User: The target is a bacterial cytoplasmic protein with this sequence: MEKKILFYGMTKEKMCFNHILLNALDLSEAGFEVKIIFEGGSVTLVENFEKENTGPYKKVKEKGLIAGICFACSKALGVLEANEKSGLPLLNDMMGHAGIKKYAEEGYEIISM

The starting design is a 70-residue minibinder: GRRLRREFRRNYREAMRVIDENFRGSDDYENLRLYARIMRQAFRRDPDDEGLAAAFRSFLEGVQAEARRR

The predicted pose of the binder on its target:
Amino acid sequence: MEKKILFYGMTKEKMCFNHILLNALDLSEAGFEVKIIFEGGSVTLVENFEKENTGPYKKVKEKGLIAGICFACSKALGVLEANEKSGLPLLNDMMGHAGIKKYAEEGYEIISM
Amino acid sequence: GRRLRREFRRNYREAMRVIDENFRGSDDYENLRLYARIMRQAFRRDPDDEGLAAAFRSFLEGVQAEARRR
């Protein structure tokens, strides 16, 4: 059985989120199916990651591992316009938030950080 | 700190109450509860995270609005 991991990223701390990105790359290289969602306070990190466009963020995005950014969190935290510019999906499938239902149904293990 | 923690706990209890009272028969019930628990766990790791608290308030408002439509 192939292992499937969703990183449901919550931390607003850039250094901590970089650990999520590094683990996602490591697991993807080991053959896991990996997805990342920016949720909660982490939605405020996307603009800076996009501007720098370096390190693990760049590689993760190039590999298509980022499922998207929570729409409602982006709006609530005042970064919706900036996150729209990222080209990443703004996820709103759970009352405006990025839901986990489809990943749970598809057998993903959900890791929140 | 202490103020944000009290606010989050209040909102968490209200969200779970609204979910249990209005969504128990819905296909979304278990996933709404799971999302709320994930947010609570994340907040416990960083109880000074004002952004996470605001995101959860937005979630509570969403479940309340959906409950009124039902």

How does it sit on the target?

Model: All the structures and outcomes here are computed predictions, and none is an experimental measurement. The binder mainly uses its second and third helices. On helix 2, Y35 lies against the target's Y8, E39 and M94 and hydrogen-bonds to E39 and H97. On helix 3, A55 meets target C73, while S58 and F59 engage target H97. The binder's F23, L32, V63 and E66 gather around target M95, and its D28 and D46 form salt bridges with target K101 and K12, respectively.

User: What does N31Q do in helix 2?

Model: Predicted binding is greatly improved, and the change is kept. N31 rests against target K101. Glutamine, one methylene longer, also reaches target M94 and hydrogen-bonds to the backbone of I100 and K101. The extra reach probably lets its amide find those partners.

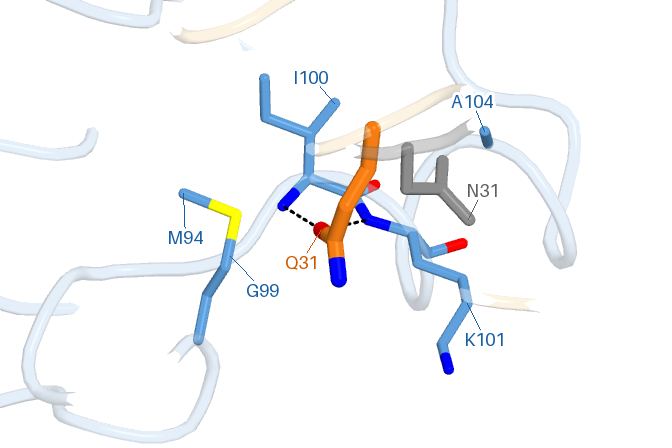
N31Q, with the old side chain in gray, the new one in orange, and target residues including M94, I100 and K101 in blue. In every panel, a dashed line is a polar contact in that particular model; a bond that most other predictions lack is treated as absent in the text.

User: How about S58I+F59W in helix 3?

Model: This variant underperforms badly in silico and is dropped. In the best design so far, S58 grazes target A72 and H97, while F59 lies against H97 and makes a backbone hydrogen bond to it. The variant cannot be placed reliably on the target, so there are no new contacts to explain the loss or to implicate either change alone.

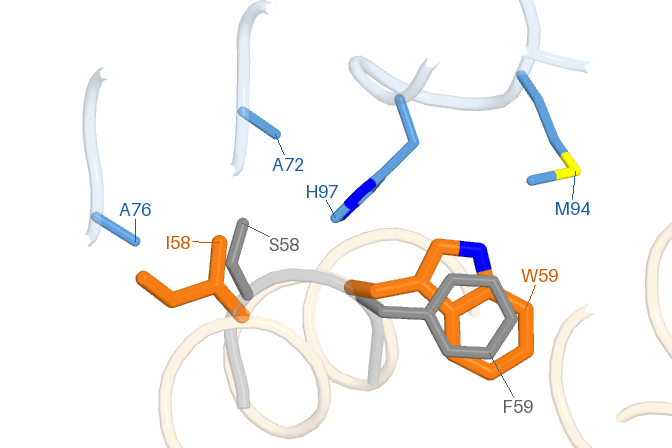
S58I+F59W with target A72, A76, M94 and H97.

User: And D49T, in the loop before helix 3?

Model: Predicted binding is reduced, so D49 stays. Both side chains touch target K12, but threonine lacks the negative charge that complements lysine. That may outweigh the contacts gained by binder L52 with target G40 and binder A55 with target C73.

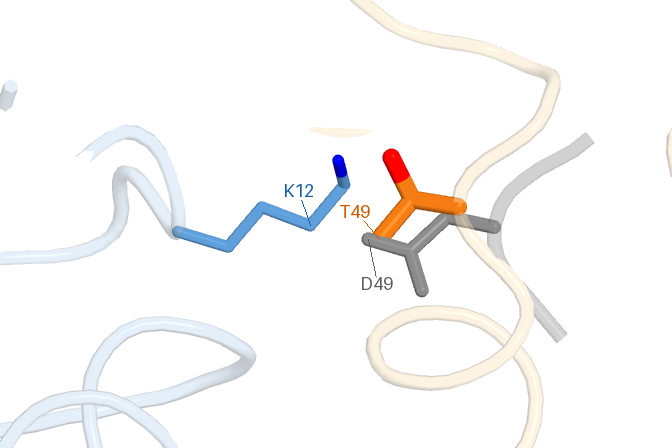
D49T with target K12.

User: What happens with A55I in helix 3?

Model: It makes a far better predicted binder and is carried forward with N31Q. Alanine only skims the target here, whereas isoleucine settles against target G40, C73 and L77, apparently filling a largely nonpolar patch. Elsewhere, binder D49 gains a salt bridge with target K12, and F59 loses its backbone hydrogen bond to target H97.

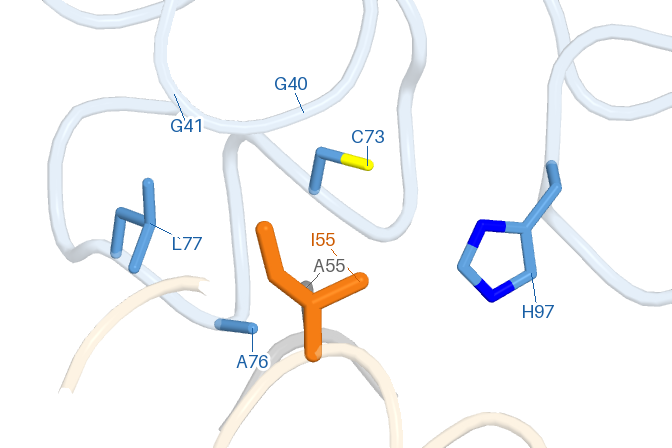
A55I with target G40, C73, A76 and L77.

User: What about D27S, in the loop before helix 2?

Model: Predicted binding is essentially unchanged, and D27 remains. The aspartate brushes target K101, while serine hydrogen-bonds to it. Giving up a nearby negative charge for a hydrogen bond may be an even trade.

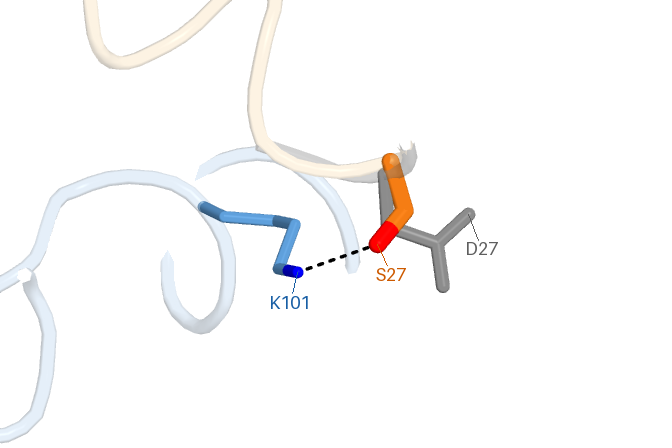
D27S with target K101.

User: How does D27M+Q31V fare?

Model: It is a much poorer predicted binder, and neither change is kept. M27 makes fuller contact with target K101 than aspartate does. V31 also touches K101, but loses target M94 and the hydrogen bonds to the I100 and K101 backbone, which valine's side chain cannot make. That loss is a plausible cause, though the two changes are not separated.

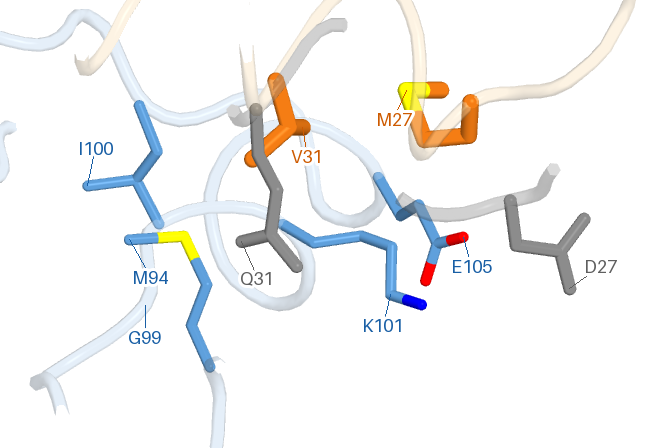
D27M+Q31V with target M94, I100, K101 and E105.

User: What does I38H do in helix 2?

Model: It underperforms in silico, so I38 stays. Isoleucine nestles among target Y8, M10 and S112. Histidine retains the latter two and adds a hydrogen bond to S112, but lets go of Y8. The new bond seems not to repay the loss of a well-fitting hydrophobic side chain.

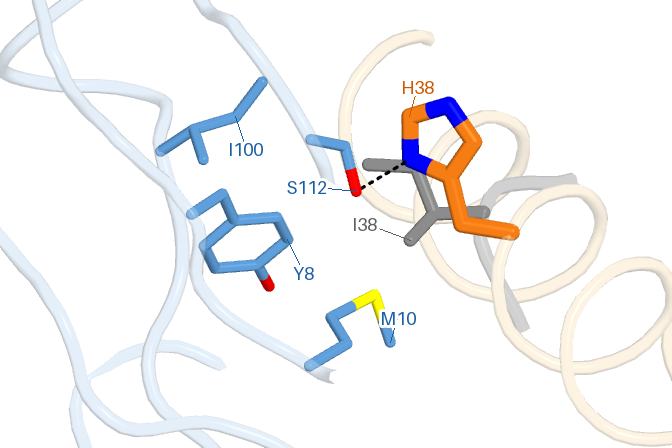
I38H with target Y8, M10, I100 and S112.

User: And Q41H, further along that helix?

Model: The variant performs about the same in silico and is not adopted. Q41 has only a glancing contact with target S112, and histidine finds no lasting partner, suggesting that this position contributes little.

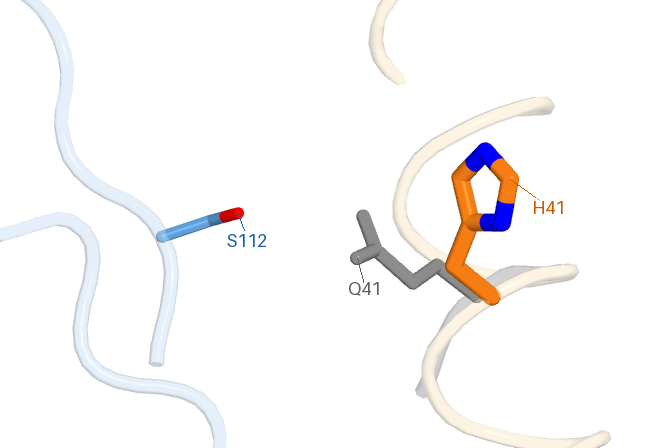
Q41H with target S112.

User: What comes of A42H+F59W, across helices 2 and 3?

Model: Predicted binding is improved, and both changes join N31Q and A55I. A42 hardly reaches target M10, while histidine lies against M10 and M113. F59 by now only skims target M95 and H97, and the larger tryptophan ring rests on H97. Binder D27 also gains a salt bridge with target K101. Either ring may help by covering more surface. Tryptophan is evidently tolerated at 59 in this setting, despite the S58I+F59W result.

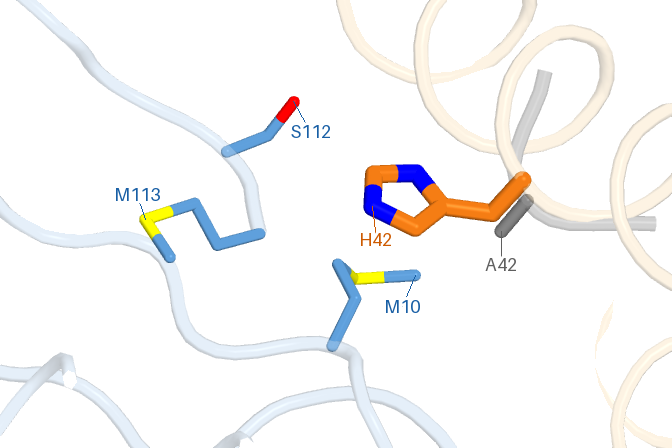
A42H with target M10, S112 and M113.

User: How about Y35I+I38F, both in helix 2?

Model: The pair gives a poorer predicted binder and is set aside. I35 keeps tyrosine's contacts with target Y8, M94 and I100, but cannot hydrogen-bond to E39 or H97. F38 still touches target Y8 and S112 and exchanges M10 for I110. The missing hydroxyl at 35 may be responsible, though the bulkier ring at 38 could contribute.

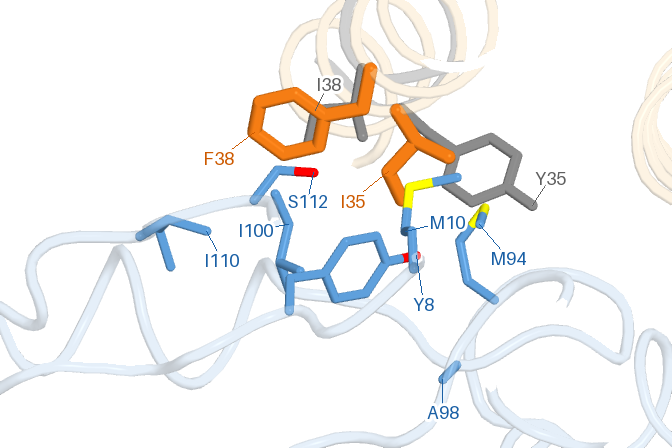
Y35I+I38F with target Y8, M10, M94, I100, I110 and S112.

User: What is the result of Q31V+Y35N?

Model: Predicted binding is sharply reduced, so Q31 and Y35 stay. V31 touches only target K101, N35 touches only target M94, and the hydrogen bonds from both positions disappear. Binder D27 also loses target K101, and binder L32 loses target M94. The shorter side chains appear to loosen this whole stretch of the interface.

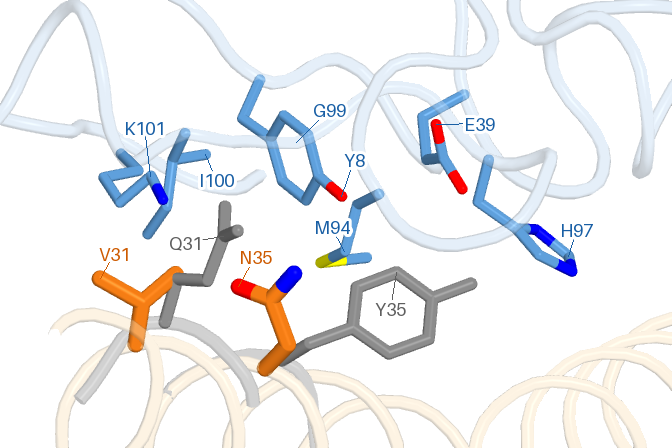
Q31V+Y35N with target Y8, E39, M94, H97, I100 and K101.

User: And E7D+Q31E, in helices 1 and 2?

Model: There is no appreciable change in predicted binding, and the best design so far stands. Neither residue at binder position 7 has a stable contact with the target. E31 matches glutamine in length and preserves its contacts, including the hydrogen bonds to the target's I100 and K101 backbone, which may explain the tolerance. Binder D27 loses its salt bridge, while W59 gains contact with target M94.

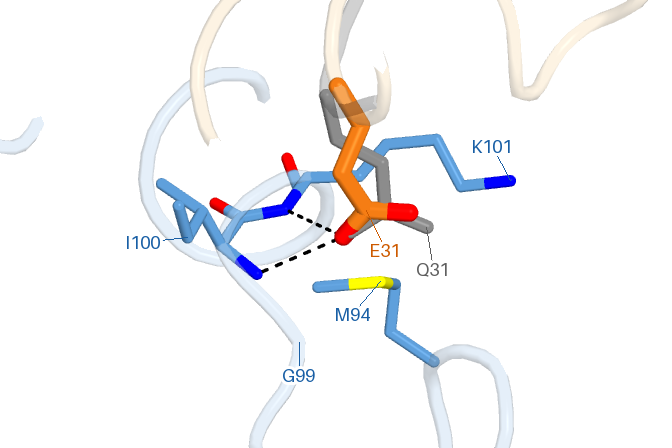
Q31E with target M94, G99, I100 and K101.

User: What does Y35V+G62L do, in helices 2 and 3?

Model: This variant underperforms in silico and is not kept. L62 leans on target M95, which glycine scarcely reaches. V35 holds on to target Y8, M94 and I100 but loses the hydrogen bonds to E39 and H97. As with isoleucine, nonpolar contact alone seems an incomplete substitute for tyrosine, although leucine's own effect is unknown.

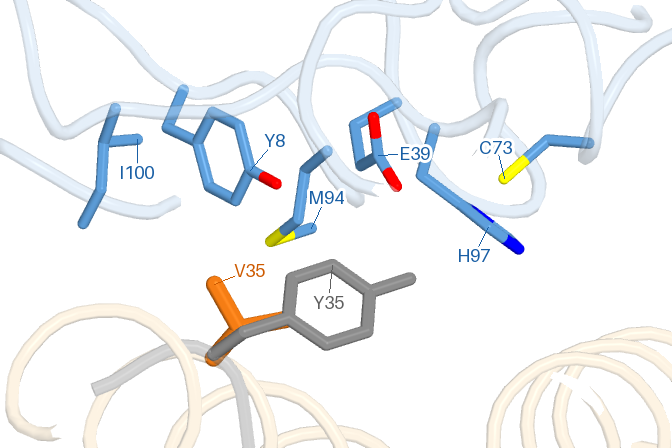
Y35V with target Y8, E39, M94, H97 and I100.

User: How does Q31D+Y35F compare?

Model: It is a far poorer predicted binder, and both changes are discarded. D31 retains glutamine's contacts and hydrogen bonds to the target backbone. F35 keeps a ring against target Y8, E39 and M94, but loses I100 and, lacking the hydroxyl, the bonds to E39 and H97. Binder D27 also loses its salt bridge. Other variants lose those interactions at less cost, so the contacts do not fully explain the size of this drop.

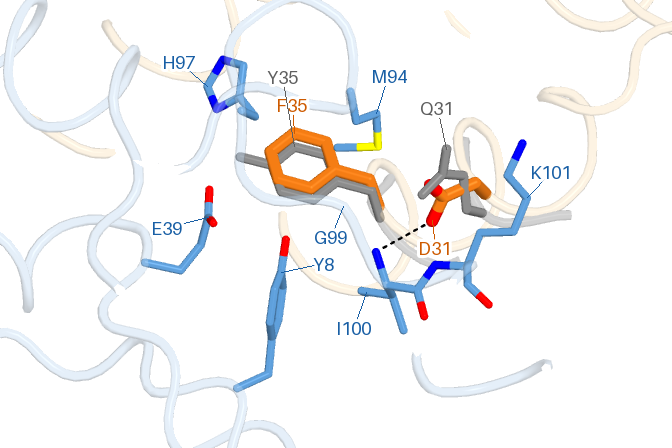
Q31D+Y35F with target Y8, E39, M94, H97, I100 and K101.

User: What about F23V+G51V, in the loop before helix 2 and in helix 3?

Model: Predicted binding is greatly reduced, so F23 and G51 remain. V51 makes fuller contact with target L77 than glycine does, but V23 loses phenylalanine's hold on target M95. Binder Y35 also loses its hydrogen bond to target H97, and I38 parts from target M10 and S112. Either the missing ring or the added bulk at 51 might shift how the binder sits.

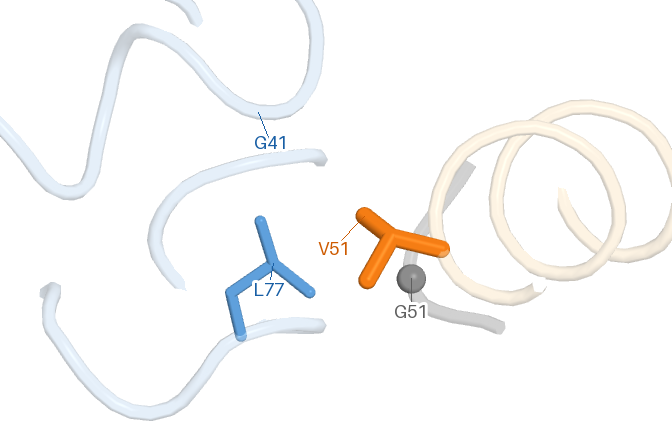
G51V with target G41 and L77.

User: What happens with A54L+G62A in helix 3?

Model: It outperforms the best design so far in silico, and both changes are kept. A54 has no persistent target contact, whereas leucine reaches target A76. Position 62 only brushes target M95, before and after. The new hydrophobic contact may help, as may alanine's greater tendency to form a helix compared with glycine, but their effects cannot be separated.

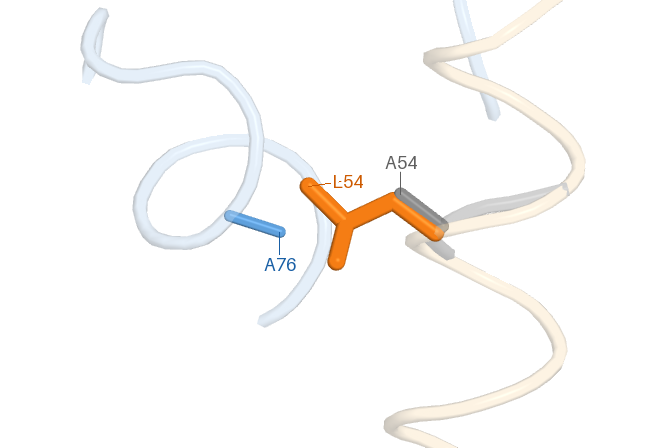
A54L with target A76.

User: Which design is best overall?

Model: The one carrying N31Q+A42H+A54L+A55I+F59W+G62A. It is a far better predicted binder than the starting design, and its interface is modelled with confidence. Its sequence is: GRRLRREFRRNYREAMRVIDENFRGSDDYEQLRLYARIMRQHFRRDPDDEGLALIFRSWLEAVQAEARRR

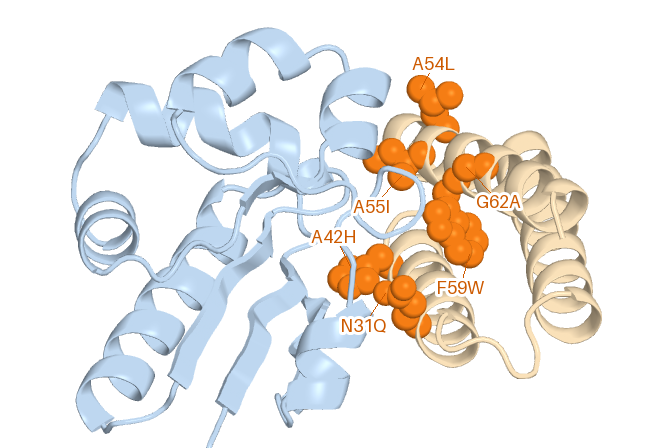
The final complex, with the target in pale blue, the binder in pale orange, and side chains that differ from the start as orange spheres.

User: So what does this target want from a binder?

Model: The predictions favor hydrogen bonds from helix 2 surrounded by close nonpolar contact. The clearest gains come from glutamine at binder position 31, reaching the target's I100 and K101 backbone, and isoleucine at 55, against target G40, C73 and L77. Glutamate also appears acceptable at 31. Tyrosine is favored at 35, where it bonds to target E39 and H97: every variant replacing it underperforms, though each carries a second change.

Around these, the predictions favor isoleucine at 38 against target Y8 and M10, aspartate at 49 near target K12, and probably phenylalanine at 23 against target M95. The binder's H42 with W59, and L54 with A62, are supported as pairs. Its positions 7 and 41 seem to offer little.

They argue against combinations that put valine at 31 or remove the tyrosine at 35, against histidine at 38 or threonine at 49, and against S58I+F59W and F23V+G51V. Added bulk tends to fare best where a small side chain falls short of the target and the hydrogen bonds from binder positions 31 and 35 stay intact.